Side-chain requirements of a minibinder against Paenibacillus signal peptidase I

The target was signal peptidase I from Paenibacillus, a member of the enzyme family that removes signal peptides from exported proteins.

Target sequence: MQADAALVQAMQQLIVKQGYIDIPSRGVSMLPFIRTGNICRFEPIEPLRLRKGDVVLFVSGSGTLVGHRYFGQTFIGSERMFLCKGDSNVYPDDPVPADRIIGRMVWIRKPIGQYRASDPRLKLWAWLVTRVSFVSLTIHTYVKLIRKLRGMKNRLWAS

Starting binder, a 76-residue minibinder: MSEKEKEFREDDLREILEALKAIREARKKKKKDDPDEEEEDEEFDELKEKMKRAGGAEATYSLFMRFLYEQGLIDF

Modelled complex:
């Protein structure tokens, strides 16, 4: 069995068996909303019940566990596919088939507190990032600049 | 939802171990001539034994999530 398929099977079994799964975030694609070290709780979801703005956990074609913002559906041939994008990304992810979707985020724990996905402030953010295209471009540009400055600093000291 | 539905079963552990094995095999194919391959095999075997000894779903899930995090397989 290929590693990505095995990861899908394991994650789907775990989340159904436990009713939820907590994922420590690692990356920058959901900045500023999700930061590395935040703990995100996902619960099982029927993919057809996803709503625009939900944060969806899925296994990418490259075999990584990804938590990105859901924007809607499309079809490739007769197969229904789900469209997701990181909040700080310019371009959408490759379309996600239903069988690679693991769950939907229900709350996030940050150092200062825990917030449900239903919190009005988080809903406002989800609305902004999914409907106002320049928001993601601004975040992407800022994150890209910060990462470049960190890389330059590391190269100047480490060579 | 009954607690029996959430109980950890040997078949559930097997699924997790199959995922670990598949991930390890994929890394071996990408890391031809890796000088640390023997140490990684030992660490993998120790992780498998920890999961078998854990016995409970929550402990096994935590070990699996830690492995995924350390391998760079979580990206968001």

The site had two parts. A helical stretch of the target, from A3 to Q18, presented the nonpolar L7, A10, M11 and L14 beside the polar Q13 and K17, and faced the binder's first and third helices. Strands and loops bearing target I23, P24, R26, F42 and L65 received the end of the third helix and the binder's C-terminal tail. All structures and effects described here were computed, and none was measured experimentally.

Each design was made from, and compared with, the best design so far, initially the starting binder. Mutations always refer to the binder.

(1) A19I with I74D was predicted to be strongly deleterious. In the first helix, A19 had rested against target A6, while I74 in the tail had lain against target I23, P24 and L65. The variant could not be placed reliably, so its contacts were unknown. Crowding at position 19 and a charge on a nonpolar patch at position 74 were both plausible causes.

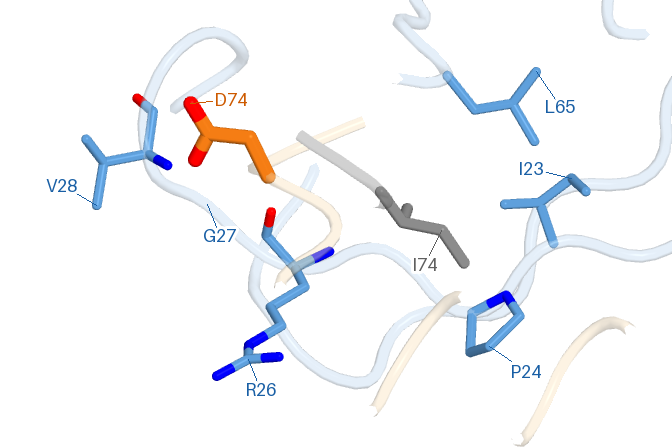
I74D, with the variant superimposed on the earlier pose, showing the old side chain in gray, the new one in orange and target I23, P24, R26 and L65 in blue. Only one of the repeated predictions is pictured each time, with dashes for its possible hydrogen bonds; the discussion ignores those that don't recur across predictions.

(2) E5Q with E58R was predicted to be neutral. Neither position 5, in the N-terminal loop, nor position 58, in the third helix, touched the target consistently before or after, which probably explained why even a charge reversal was tolerated. The hydrogen bond from binder D12 to target Q13 disappeared without evident cost.

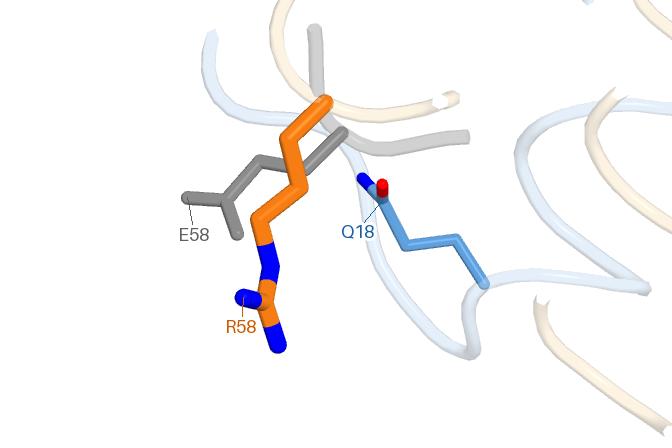
E58R beside target Q18.

(3) With I16R and D75S, predicted binding was much weaker. In the first helix, arginine kept the isoleucine's contact with target L14 and added a hydrogen bond to target Q18, but brought a charge next to a nonpolar surface. In the tail, S75 retained the backbone bond to target L65, while the backbone of binder F76 exchanged target S25 and G27 for V28 and S29. Either mutation could have been responsible.

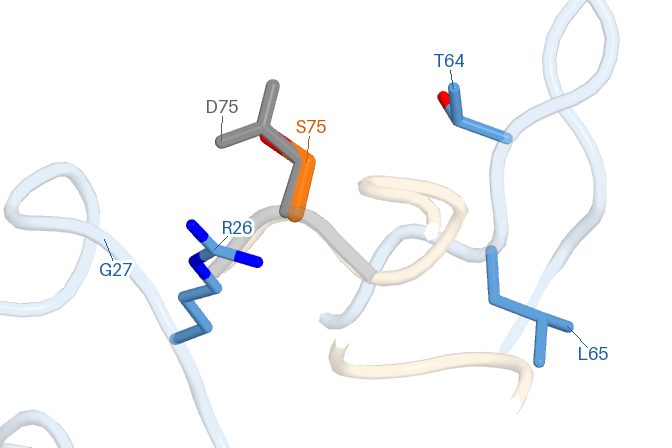
D75S with target R26, G27, T64 and L65.

(4) K6E with F76A was expected to leave affinity about unchanged. Position 6, in the N-terminal loop, remained free of the target. The terminal F76 had filled a pocket lined by target I23, I34, C40, F42 and V66, whereas alanine kept only a backbone bond to target R26. New contacts elsewhere, including binder F64 with target M11 and binder D75 with target S29, may have compensated, but the ring appeared dispensable despite its extensive contacts.

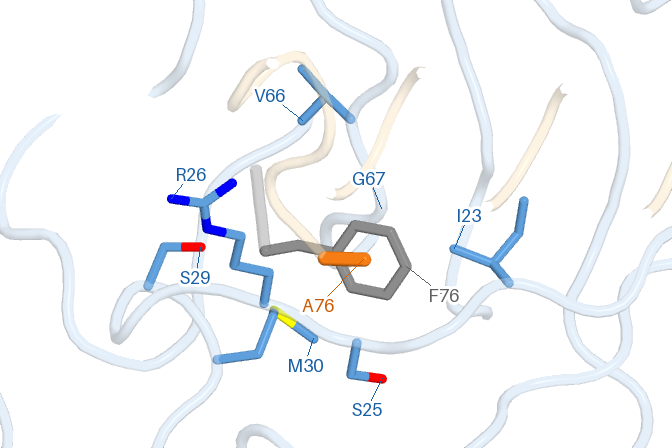
F76A with target I23, S25, R26, V66 and G67.

(5) The predicted effect of A26L with F76L was negative. Leucine at position 26 of the first helix pressed against target A3, which alanine had only grazed. L76 still reached target I23, C40 and F42, although binder I74 lost target P24 and L65. Since alanine had been tolerated at position 76, a smaller side chain there seemed an insufficient explanation, and suspicion fell on L26 or the altered tail.

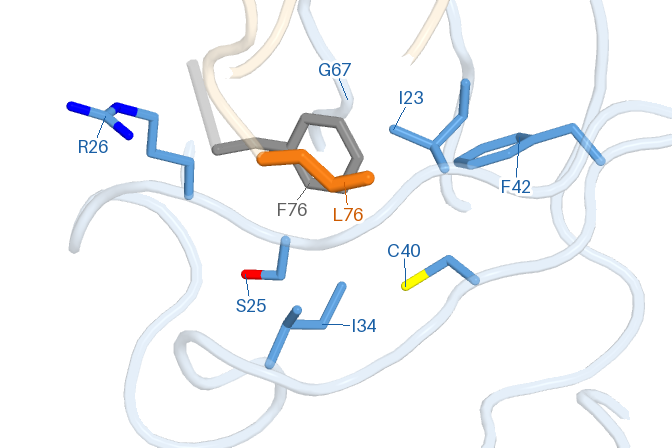
F76L with target I23, I34, C40 and F42.

(6) A22E with A26L, both in the first helix, was predicted to diminish binding. Glutamate extended the contact at position 22 from target A3 to A6 as well, and L26 again met target A3. Those alanines offered no partner for a charge. Both designs containing A26L had fared worse, suggesting that extra bulk was unhelpful here, although that mutation was never tested alone.

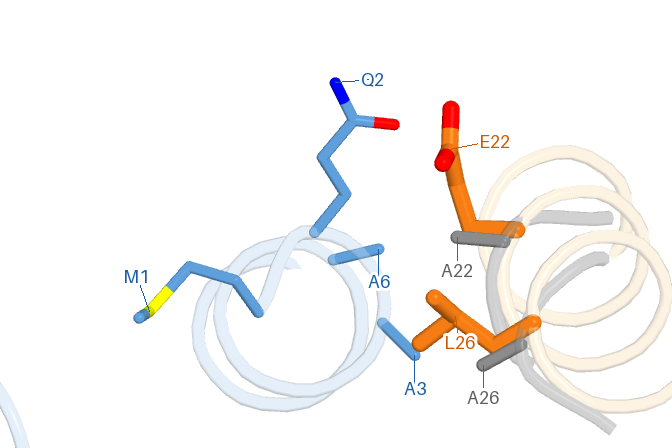
A22E and A26L facing target M1, Q2, A3 and A6.

(7) K4E with I16Y was expected to reduce affinity. The N-terminal loop lost a marginal contact between K4 and target K17, and tyrosine only brushed target L14, against which I16 had sat firmly. Together with the arginine variant, this suggested that position 16 suited a compact aliphatic side chain.

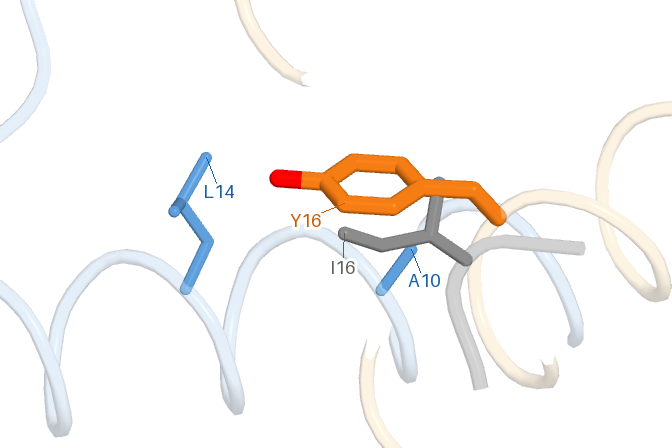
I16Y near target A10 and L14.

(8) K6F with F76I made little difference to predicted binding. The previously unengaged position 6 now lay against target K17 and Q18. Isoleucine occupied part of the terminal pocket, touching target I23, I34 and F42, while binder I74 lost target P24 and L65. Gains and losses may have cancelled, and again an aromatic ring was not required at position 76.

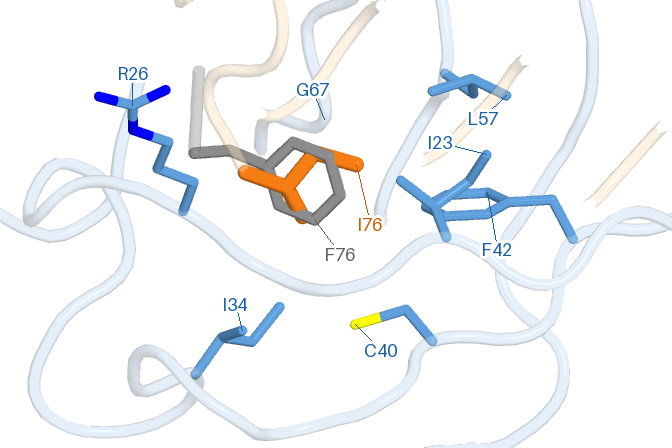
F76I with target I23, I34, C40, F42 and L57.

(9) The predicted effect of F8S with R9E was negligible. Both original residues, in the N-terminal loop, had only skimmed target K17. Serine did likewise, and glutamate formed no lasting contact, so placing an acid near that lysine did not suffice to create a salt bridge.

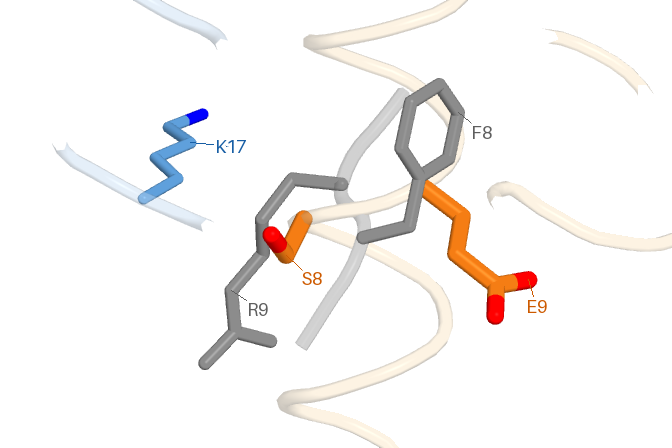
F8S and R9E near target K17.

(10) K4Q with D75N was predicted to be neutral. Position 4 lost its slight contact with target K17, and N75 preserved the backbone bond to target L65. The backbone of binder F76 traded target S25 and G27 for S29. The negative charge at position 75 therefore seemed unnecessary, and the tolerance of glutamine at position 4 pointed further to I16Y as the liability in design 7.

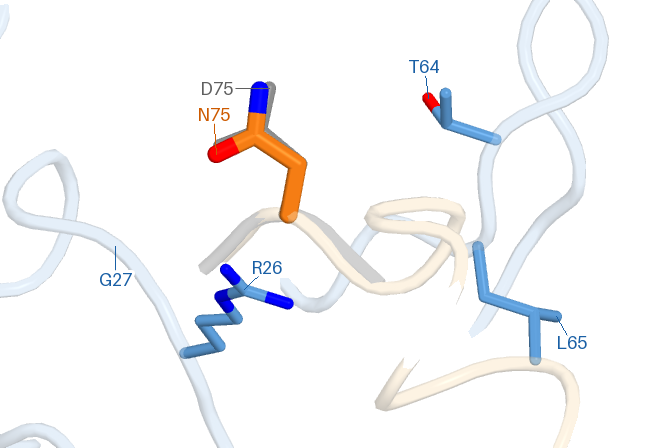
D75N with target R26, G27, T64 and L65.

(11) R9Y with L73E was predicted to diminish binding sharply. Y9 made no persistent contact. E73, in the tail, kept the leucine's backbone bond to target L65, but binder I74 lost target P24 and binder F76 lost its bond to target S25. Position 9 had already tolerated substitution, making L73E the likelier cause, though these modest contact changes did not explain so large an effect.

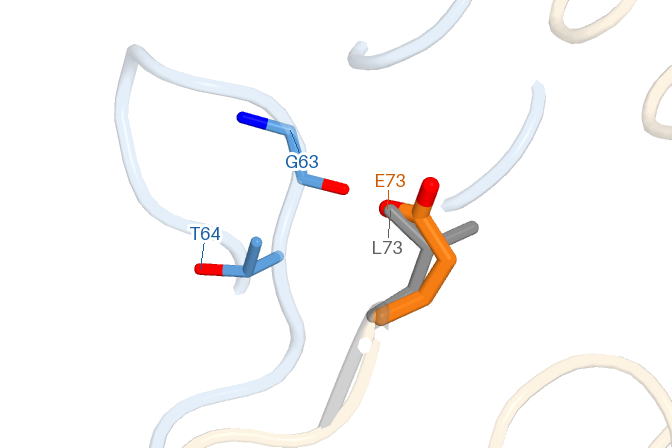
L73E beside target G63 and T64.

(12) E15V with E18N, both in the first helix, was predicted to be beneficial. E15 had touched only target Q13, whereas valine also met target Q9 and A10. Position 18 remained at the fringe of target A6. Elsewhere, binder F8 settled against target K17 and binder D11 formed a hydrogen bond to target Q13. A short nonpolar side chain plausibly fitted the target helix better than glutamate, although the two mutations were not separated. Both were carried forward in the new best design so far.

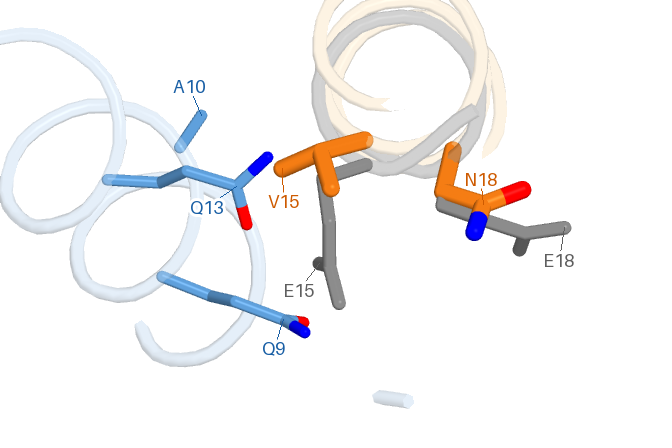
E15V and E18N with target Q9, A10 and Q13.

(13) For I74L with D75Y, predicted binding was weaker. Leucine retained the isoleucine's contacts with target I23, P24 and L65, and tyrosine added contacts with target S29, V66 and H68, plus a backbone bond to target G67. At the other end of the site, however, binder F8 and D11 lost their interactions with target K17, and D11 its bond to target Q13. Enlarging the tail's footprint may have come at the expense of the helical part of the interface.

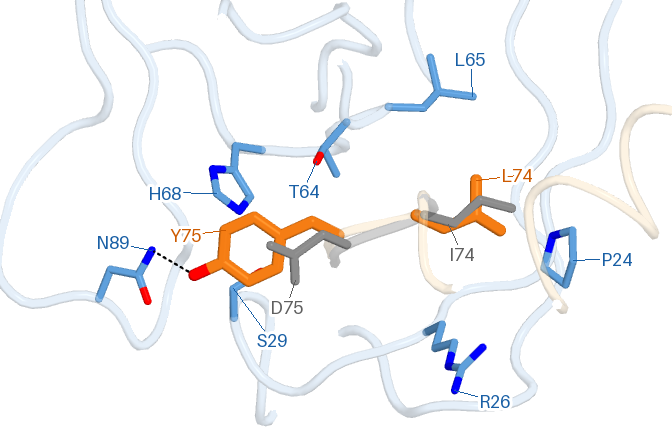
D75Y and I74L with target P24, S29, L65 and H68.

(14) Y61L with F76E was predicted to be deleterious. In the third helix, leucine kept the tyrosine's contact with target L14 and also reached target Q18. Glutamate left the terminal pocket empty and only grazed target R26 and S29, while binder D11 lost its bonds to target Q13 and K17. A charge would suit that nonpolar pocket poorly, but a contribution from Y61L could not be excluded.

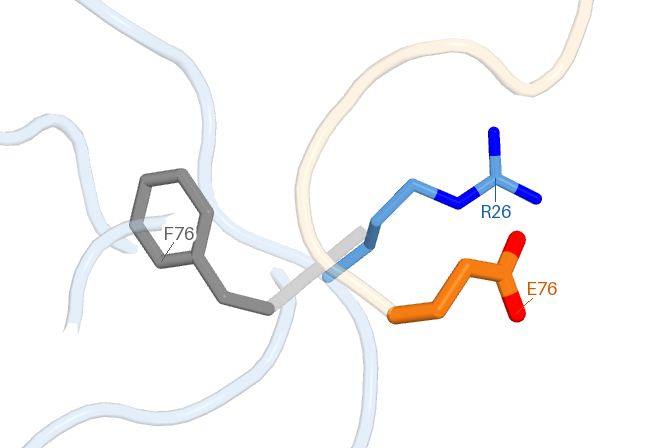
F76E near target R26, with the old binder superimposed on the new pose.

(15) L68F with Y69S, both in the third helix, was expected to reduce affinity greatly. Phenylalanine kept the contact with target L7 and added target L65. Serine preserved the backbone bond to target R26 but lost the tyrosine ring's packing against target P24 and R26. Binder M65 also lost target I21. Removal of the ring was a plausible cause, as was crowding by F68.

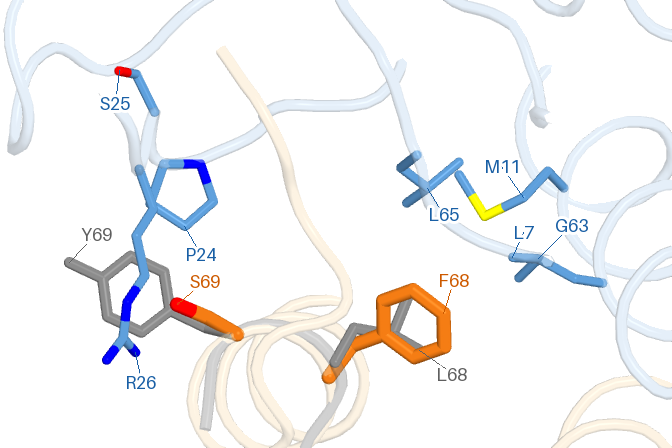
Y69S and L68F with target L7, P24, R26 and L65.

(16) The predicted effect of A19H with Y61F was strongly negative. Histidine contacted target Q9 and A10 instead of A6, and the hydrogen bonds from binder D11 and D12 to target Q13 were lost. F61 added target Q18 and I21 to its contact with L14. Both enlargements of A19 had accompanied large predicted losses, suggesting that the helices approached too closely there for a bulky residue.

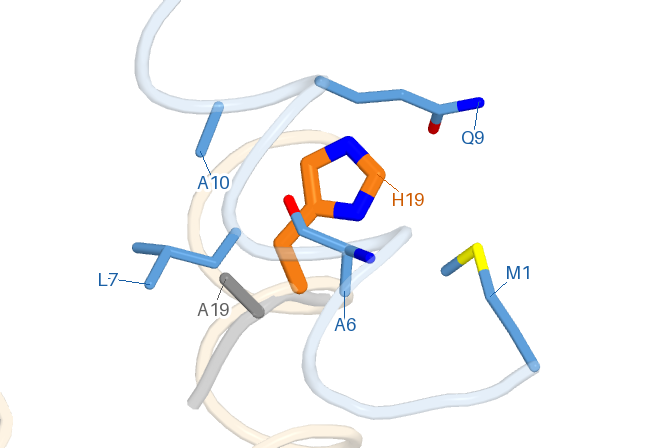
A19H with target A6, L7, Q9 and A10.

(17) F8Y with I23L was predicted to diminish binding. Tyrosine lay against target K17 as phenylalanine had, and binder position 23, in the first helix, stayed in marginal contact with target A3. The contacts offered no explanation for this result.

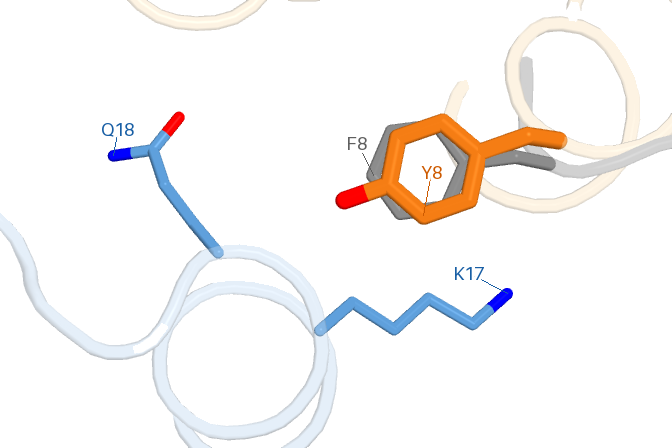
F8Y beside target K17 and Q18.

(18) Y61T with M65I, both in the third helix, was expected to enhance affinity. Threonine touched target L14, Q18 and I21, where tyrosine had touched only L14. Isoleucine retained the methionine's contacts with target M11 and I21 and added target I23 and P24. Binder I16 also gained target A10, though binder D11 lost its bonds to target Q13 and K17. These compact, branched side chains may have let the helix sit more snugly. F61 had reached the same target residues in a poorer design, so those contacts alone did not guarantee a gain. Both mutations were kept.

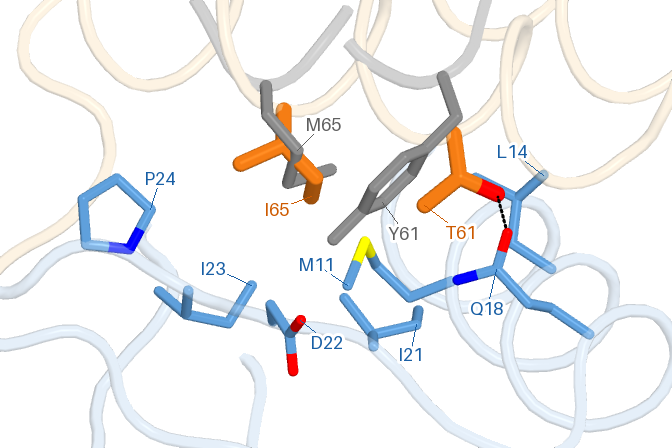
M65I and Y61T with target M11, L14, Q18, I21, I23 and P24.

Design 18 was the best overall, carrying E15V, E18N, Y61T and M65I. Its predicted binding was much stronger than that of the starting binder, and its interface was modelled with confidence.

Final sequence: MSEKEKEFREDDLRVILNALKAIREARKKKKKDDPDEEEEDEEFDELKEKMKRAGGAEATTSLFIRFLYEQGLIDF

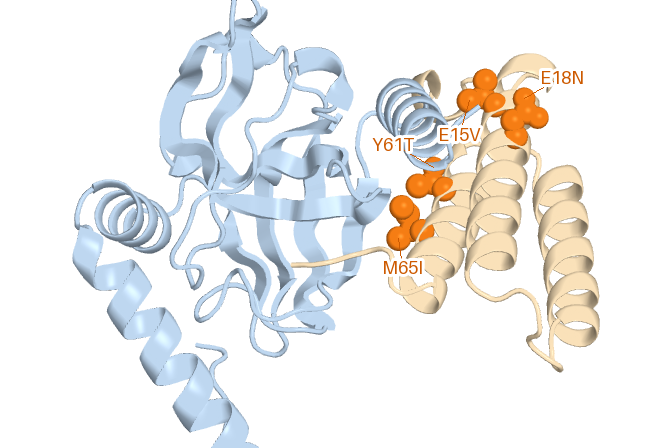
The final complex, with the target in pale blue, the binder in pale orange and side chains that differ from the start as orange spheres.

The predictions favored compact, mostly nonpolar side chains against this target's helix, with the caveat that mutations were always tested in pairs. In the binder's first helix, these were valine at 15, isoleucine at 16 facing target A10 and L14, and alanine at 19, 22 and 26. Binder D12 supplied polar contacts to target Q13 and K17. In the third helix, threonine at 61 and isoleucine at 65 bridged the target's helix and strand, F64 and L68 covered target L7, and the ring of Y69 lay against target P24 and R26.

In the tail, the predictions favored keeping L73 and I74, with aspartate or asparagine at 75 and backbone bonds to target L65. Position 76 accepted phenylalanine, isoleucine or alanine, and the N-terminal loop tolerated many substitutions. The changes to avoid, on this evidence, were bulk at 19 or 26, arginine or tyrosine at 16, acids at 22, 73, 74 or 76, and loss of the ring at 69. Additional contacts did not by themselves mean stronger predicted binding.